Researcher: The target is a thioredoxin domain-containing protein from Pseudomonas.

Target sequence: MSVITIDDETFTVEVHQSKIPVVLAFISDNKASGRMKDVLDELAQDLGGKVKVAQKKFEATGMLEKNYDVQSAPTTLLIQTETVVGQYSSDWFKNKIESSLNL

Starting antibody Fv, numbered sequentially along each chain: VH: EVQLVESGAEVKKPGASVKVSCKASGYTFTNHFIHWVRQAPGQRLEWMGWILPYNGNTKYSQKFQDRVTITRDTSASTAYMELSSLRSEDTAIYYCARGLPFFVISLNGRSLANFHYWGQGTLVTVSS VL: QSALTQPASVSGSPGQSITISCTGTSSDVGNLDYVSWFQQHPGKAPKLMLYDVSNRPSGVSSRFSGSKSGNTASLTISGLQAEDEADYYCSSEASDNGRVFGGGTKLTVL

Computed backbone of the complex, before any changes:
């Protein structure tokens, strides 16, 4: 699986309607965002099929940034949907992702 | 353009009830907690309770739990706070505020803003 | 319900720095890792200045900074300006998932 790029127009299909949890990173041109993109590539390889990995260009006035109250880049969220309740716990995803991020 | 717009000022007599509305726009109403906070003249901010509009679940401050009811109408993107058995000490400005998103966990040590957006406040005056 | 203690007032001159403290006073006060700071001008709703100790929302001046040590959180305002004159409130999560607000601090700019 590879990291997908989303925007305000594709969010509903790619995130809200996702059948699996979504790791969404808000990204800019800074060095920390560059390191986060590398981590996202590793997560997509390690957790492909269990989580969708996506990125969005950070825009302070963007609809998604306001919807989730994202204030800066990089910011990485685990977005869960009610459709995945019971398949894997949020603790399971958090532990797996934190292990991949060396947290 | 996230906005919380509250209903207009109210004048009530002791023993009555008041229902304040909070209409949300500019975001997905069902995904964020909504809190109610009041402030009596010259007094501190006082938390009253929250609602999760997604499922209607609530939590109330122990001080208010016997008199407050928080509800929502998801089709109108509106939360409501009703306070019953009003007393003169209930004279205050009543605010709604947007809380944290429910289905979201921050992963890189950055947290999301909480109480970033507030309604303009609704003055409720209780006088005999 | 409040177990957050703030000084009643602080003052400073334009260009100076000031610090407002917020101290948890009981074991059932929430984790100060989630303390927020609000500025309130008369007749206005509170404005979020800092959240989770030290994070600034977009559009808040870097003159506002936050820290914590032990059971005390601090708001520091550098380069004081007349517009900083307001009431300031700290807030944290309570152990029962509610919110606790401090008593507020009136900042006067002389």

Modeller: All structures and binding effects here are computed predictions, not measurements.

Researcher: I'll mark the antibody's heavy and light chains H: and L:, leaving target residues unprefixed. Would you expect R to G at position L:56, a CDR-L2 residue with no stable target contact, to loosen the binder's hold?

Modeller: No, the predicted hold is about the same. Glycine makes no contact either, though H:V2 now rests against K66. The starting design stays.

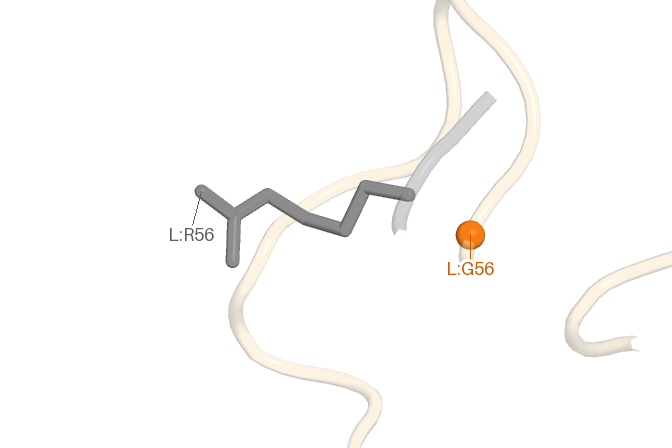
R to G at position L:56 has no target residue close enough to draw; close-ups show old side chains gray, new ones orange and target residues blue. Throughout, dashed lines are the polar contacts of just the one model drawn; some don't hold up in repeat predictions, and the text doesn't count them.

Researcher: Take F to I at position H:103, L to T at H:107, L to S at H:112 and R to Q at L:56. In CDR-H3, H:F103 pairs backbones with Q80, H:L107 nestles among V23, T76, L77, L78 and I97, and H:L112 touches L77. What happens to the complex's strength?

Modeller: It is predicted to weaken, and no reliable pose emerges. Putting a small polar residue into the hydrophobic site at H:107 is a plausible cause, but the substitutions aren't separated.

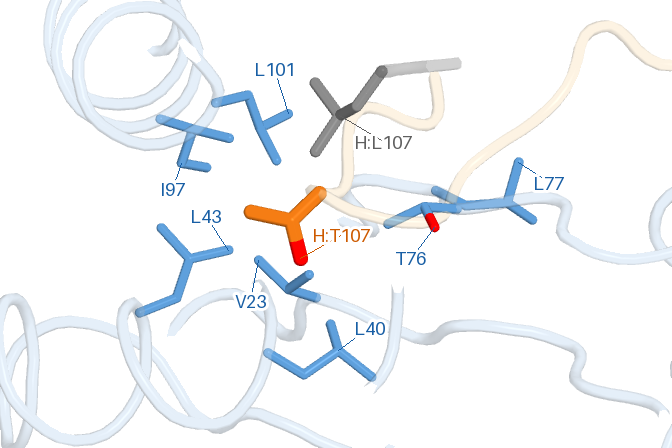
L to T at H:107, overlaid on the earlier pose, with target residues including V23, L77 and I97.

Researcher: H:R98, in CDR-H3, forms a salt bridge with D69 and hydrogen-bonds to the K66 backbone. Does R to S there weaken or strengthen binding?

Modeller: It weakens predicted binding, leaving the placement uncertain. Serine is uncharged and probably too short to reach either partner.

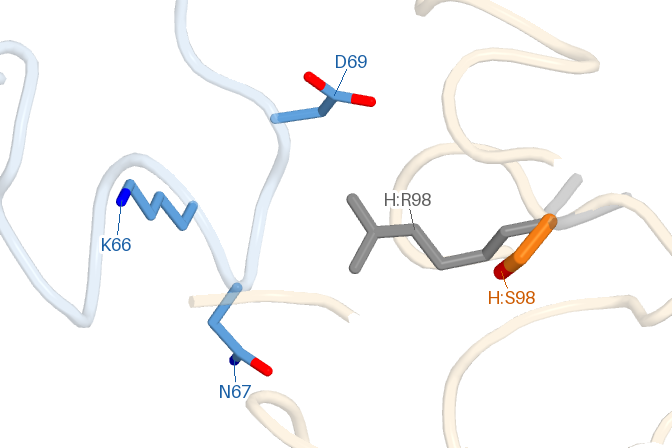
R to S at H:98, overlaid on the earlier pose, with target K66, N67 and D69.

Researcher: H:A113 in CDR-H3 sits against D69, in a target loop. Would A to S loosen the hold?

Modeller: Yes, the modelled hold loosens, with no dependable pose. The added hydroxyl may be awkward in a snug spot, but the contacts don't establish that.

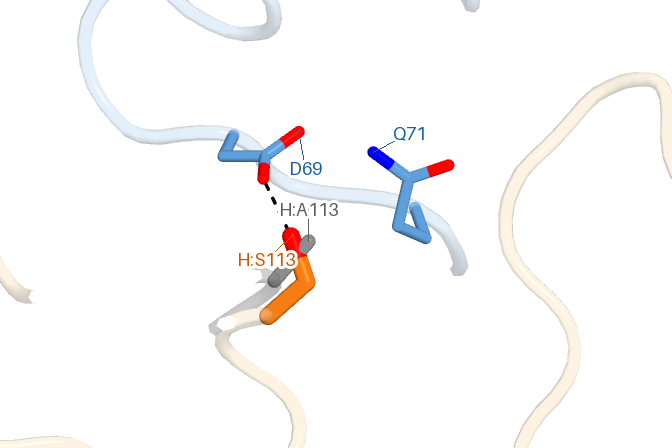
A to S at H:113, beside target D69 and Q71.

Researcher: The framework residue L:Y51 only grazes Q71. What does Y to P do to the complex?

Modeller: The prediction is a weaker complex without a settled pose. So faint a contact hardly explains it; proline may distort the framework supporting the loops.

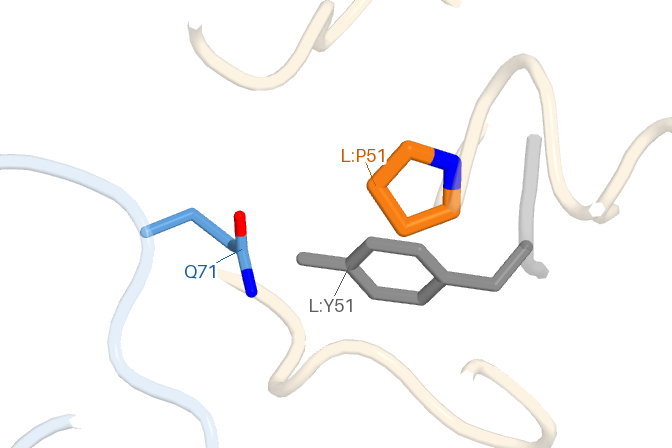
Y to P at L:51, beside target Q71.

Researcher: Consider V to I at position H:104, N to D at H:108, L to T at H:112 and A to T at H:113. H:V104 touches Y68 and L77, while H:N108 contacts M36 and T75 and hydrogen-bonds to the P74 and T76 backbones. The other two touch L77 and D69, respectively. Weaker or stronger?

Modeller: Weaker, by prediction, and no pose can be trusted. Aspartate can't donate hydrogen bonds as asparagine does, which might matter, though any of the four could be responsible.

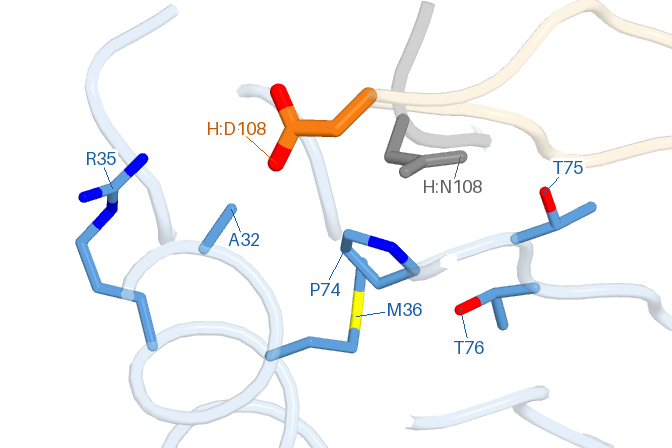
N to D at H:108, with target residues including M36, P74, T75 and T76.

Researcher: H:I105 in CDR-H3 pairs its backbone with L78 on a target strand. Would you expect I to T to loosen the hold?

Modeller: No, it tightens the predicted hold. Threonine keeps the pairing and touches S90, while H:L112 gains contact with V70. Its branched shape suits a strand, and its smaller, polar side chain may fit better beside S90. This becomes the best design so far.

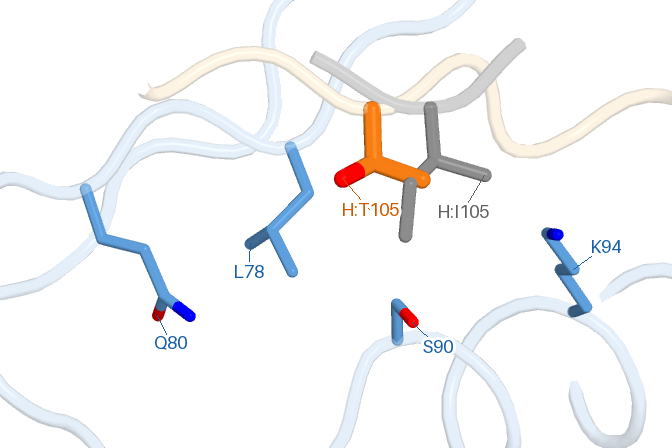
I to T at H:105, with target L78, Q80, S90 and K94.

Researcher: What do N to T at position H:31 and F to N at H:103 do to the complex? H:N31 in CDR-H1 has no lasting contact; H:F103 pairs with Q80 and lies against Q80 and T81.

Modeller: They strengthen it in the model, and both carry forward. H:T31 brushes N67, and H:N103 adds a side-chain hydrogen bond to the Q80 backbone. An amide may suit this polar turn better than a ring, though neither substitution is isolated. H:V104 also reaches I79. The gain comes despite H:R98 losing its salt bridge and H:L112 its contacts.

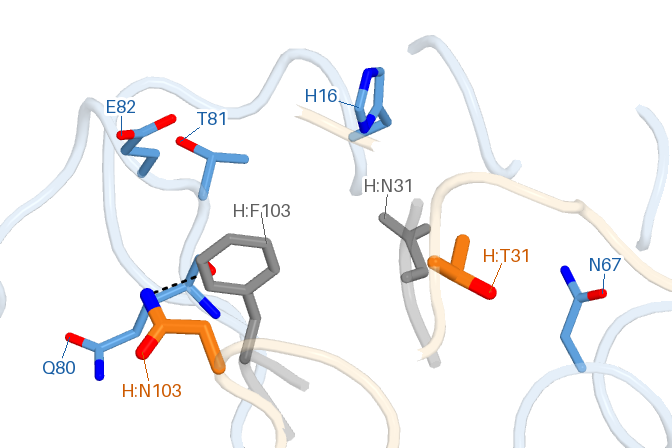
F to N at H:103 and N to T at H:31, with target residues including N67, Q80 and T81.

Researcher: Now N to D at position H:57, T to E at H:105, H to N at H:116 and A to D at L:94. H:T105 contacts L78 and S90, H:H116 in CDR-H3 hydrogen-bonds to D69, and the others have no regular partner. Does binding weaken or strengthen?

Modeller: Neither; predicted binding is about steady. H:E105 keeps the L78 pairing and hydrogen-bonds to S90, perhaps offsetting the lost bonds from H:116 to D69 and H:R98 to K66. Neither aspartate engages the target. The best design so far stands.

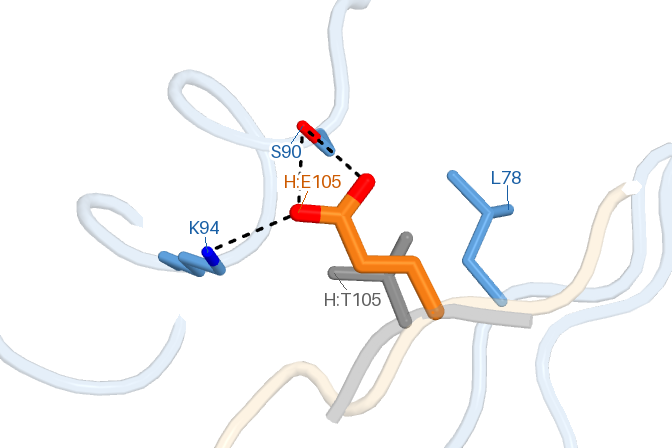
T to E at H:105, with target L78, S90 and K94.

Researcher: Take H to N at position H:32, L to N at H:52, F to Y at H:102 and R to P at H:110. H:H32 in CDR-H1 hydrogen-bonds to the N67 backbone, H:R110 skims Q71, and the others make no consistent contact. Would the hold loosen?

Modeller: No, the computed hold is far tighter, and all four carry forward. H:Y102 in CDR-H3 hydrogen-bonds to E82, which phenylalanine's ring cannot do. H:N32 keeps the N67 bond, H:N52 stays clear, and H:P110 grazes S72 and T75, possibly stiffening CDR-H3. H:Y27 and H:T31 settle against the helix at K66 to Y68, while H:T105 loses S90. The credit can't be divided.

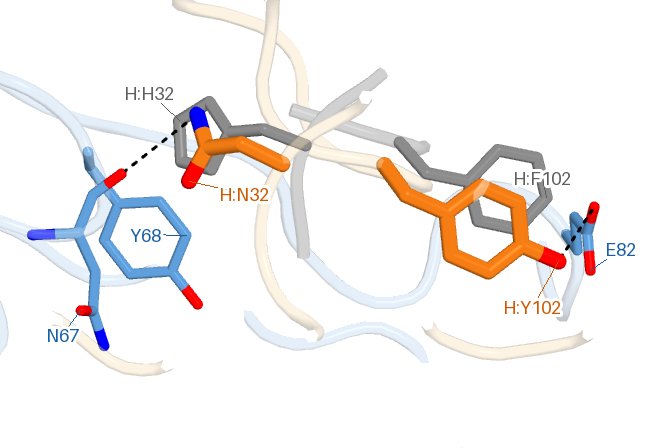
H to N at H:32 and F to Y at H:102, with target N67, Y68 and E82.

Researcher: H:N108 now lies against M36 and I97 and pairs backbones with T76. What does N to I do to the complex?

Modeller: It weakens the modelled complex. Isoleucine keeps those contacts, but H:N103 loses hydrogen bonds to Q80 and T81. Despite the hydrophobic neighbours, the loop may adopt its shape more easily with asparagine.

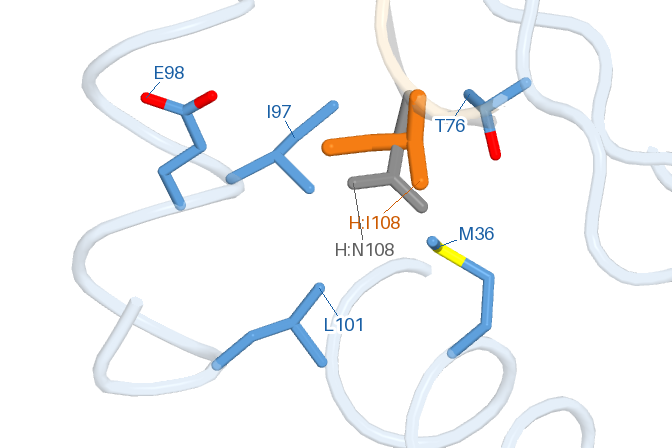
N to I at H:108, with target residues including M36, T76 and I97.

Researcher: In CDR-H3, H:P101 rests on Y68 and H:Y117 just brushes D69. Do P to L at position H:101 and Y to G at H:117 weaken or strengthen binding?

Modeller: Predicted binding is much weaker. Leucine leaves Y68 and only grazes the target's H16, while glycine touches nothing. H:T31 also loses Y68, and H:N103 loses bonds. Either substitution could make the loop floppier.

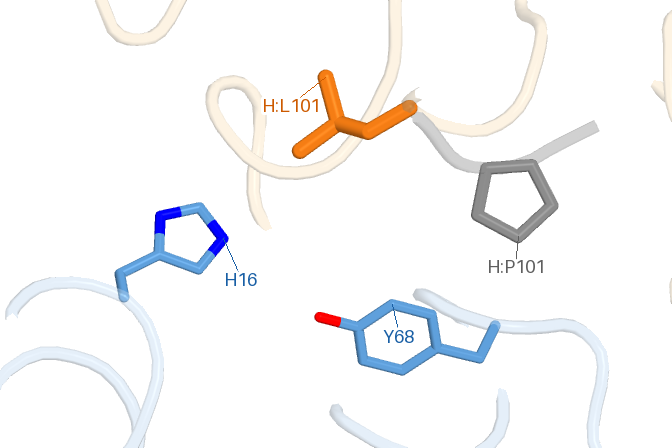
P to L at H:101, with target H16 and Y68.

Researcher: Consider T to R at position H:31, Y to I at H:102, T to S at H:105 and N to L at H:108. The old residues contact N67 and Y68; E82; L78; and M36, T76 and I97, respectively. Would you expect a looser hold?

Modeller: Yes, it loosens in the prediction. H:R31 reaches F11 and T12 but leaves Y68, H:I102 loses E82, H:S105 keeps only the backbone pairing, and H:L108 trades M36 for L101. H:N103 again sheds bonds. The new contacts apparently don't repay those losses.

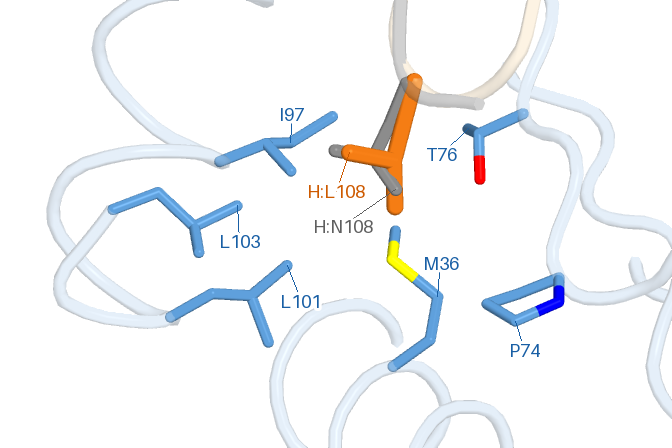
N to L at H:108, with target residues including M36, T76, I97 and L101.

Researcher: What about T to S at position H:31 with Y to H at H:54? H:T31 touches N67 and Y68, and H:Y54 in CDR-H2 leans on the target's H16.

Modeller: The complex is predicted to weaken. Serine keeps only N67, histidine scarcely reaches H16, and H:N103 loses bonds to Q80 and T81. Both smaller side chains probably cover the surface less well.

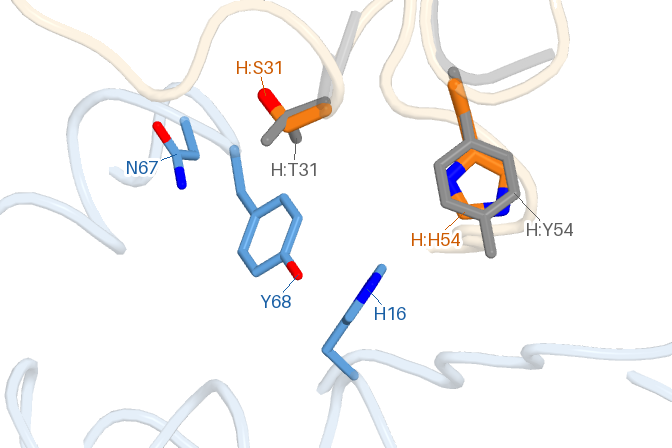
T to S at H:31 and Y to H at H:54, with target H16, N67 and Y68.

Researcher: Take N to E at position H:32, V to Q at H:104, L to Q at H:107 and S to D at L:58. H:N32 bonds to N67, and L:S58 in CDR-L2 to Q71. H:V104 touches Y68, L77 and I79, and H:L107's site now includes F93. Weaker or stronger?

Modeller: Far weaker, as modelled, and the antibody sits differently. H:Q104 barely meets A60, H:Q107 skims D29 to K31, H:E32 grazes Q71, and L:D58 has no partner. Polar glutamines likely suit the two hydrophobic sites poorly, though the new charges could contribute.

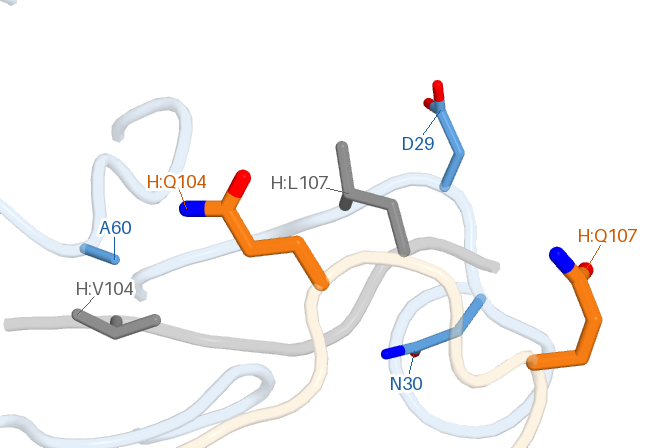
L to Q at H:107 and V to Q at H:104, with the earlier binder overlaid on the variant's pose, near target D29, N30 and A60.

Researcher: Would V to M at position H:104, against Y68, L77 and I79, loosen the hold?

Modeller: Yes, the predicted hold loosens. Methionine touches the same residues, but H:N103 loses a backbone bond to T81. Compact valine may fit this strand better than a long, flexible chain.

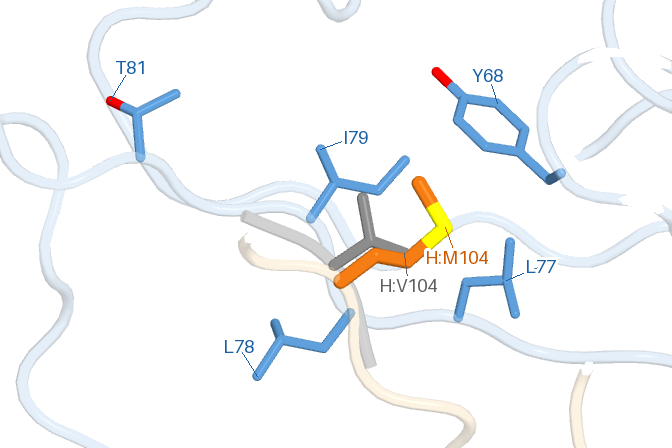
V to M at H:104, with target residues including Y68, L77 and I79.

Researcher: Which design is best overall?

Modeller: The one with H:T31, H:N32, H:N52, H:Y102, H:N103, H:T105 and H:P110. Its predicted binding is far better than the starting design's, with a confidently modelled interface.

Final sequence: VH: EVQLVESGAEVKKPGASVKVSCKASGYTFTTNFIHWVRQAPGQRLEWMGWINPYNGNTKYSQKFQDRVTITRDTSASTAYMELSSLRSEDTAIYYCARGLPYNVTSLNGPSLANFHYWGQGTLVTVSS VL: QSALTQPASVSGSPGQSITISCTGTSSDVGNLDYVSWFQQHPGKAPKLMLYDVSNRPSGVSSRFSGSKSGNTASLTISGLQAEDEADYYCSSEASDNGRVFGGGTKLTVL

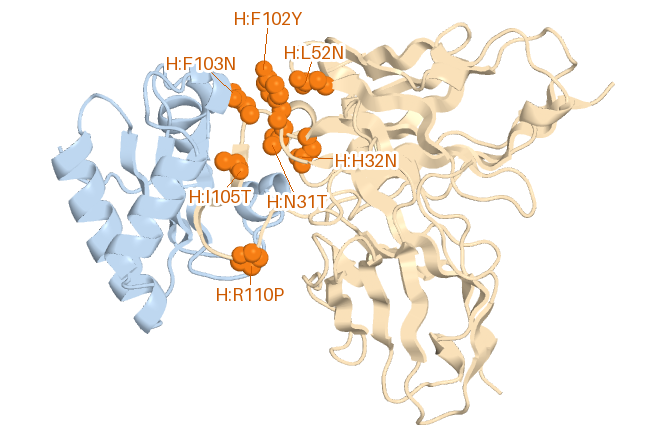
The final complex, with the target pale blue, the binder pale orange and side chains differing from the start as orange spheres.

Researcher: What does this target want from a binder?

Modeller: The predictions favor a CDR-H3 that pairs backbones with T76, L78 and Q80. Along it, they favor compact hydrophobic valine at H:104, threonine at H:105, leucine at H:107 against V23, F93 and I97, and asparagine at H:108. The polar stretch from Q80 to E82 suits hydrogen-bonding side chains, H:Y102 and H:N103. Around K66 to Y68, they favor H:T31, H:N32, H:R98 and H:P101, with H:Y54 against the target's H16. Several of these preferences rest on grouped substitutions.

They disfavor polar residues at H:104 and H:107, larger hydrophobic ones at H:104 and H:108, serine at H:98 or H:113, proline at L:51, and changes that disturb H:N103's hydrogen bonds.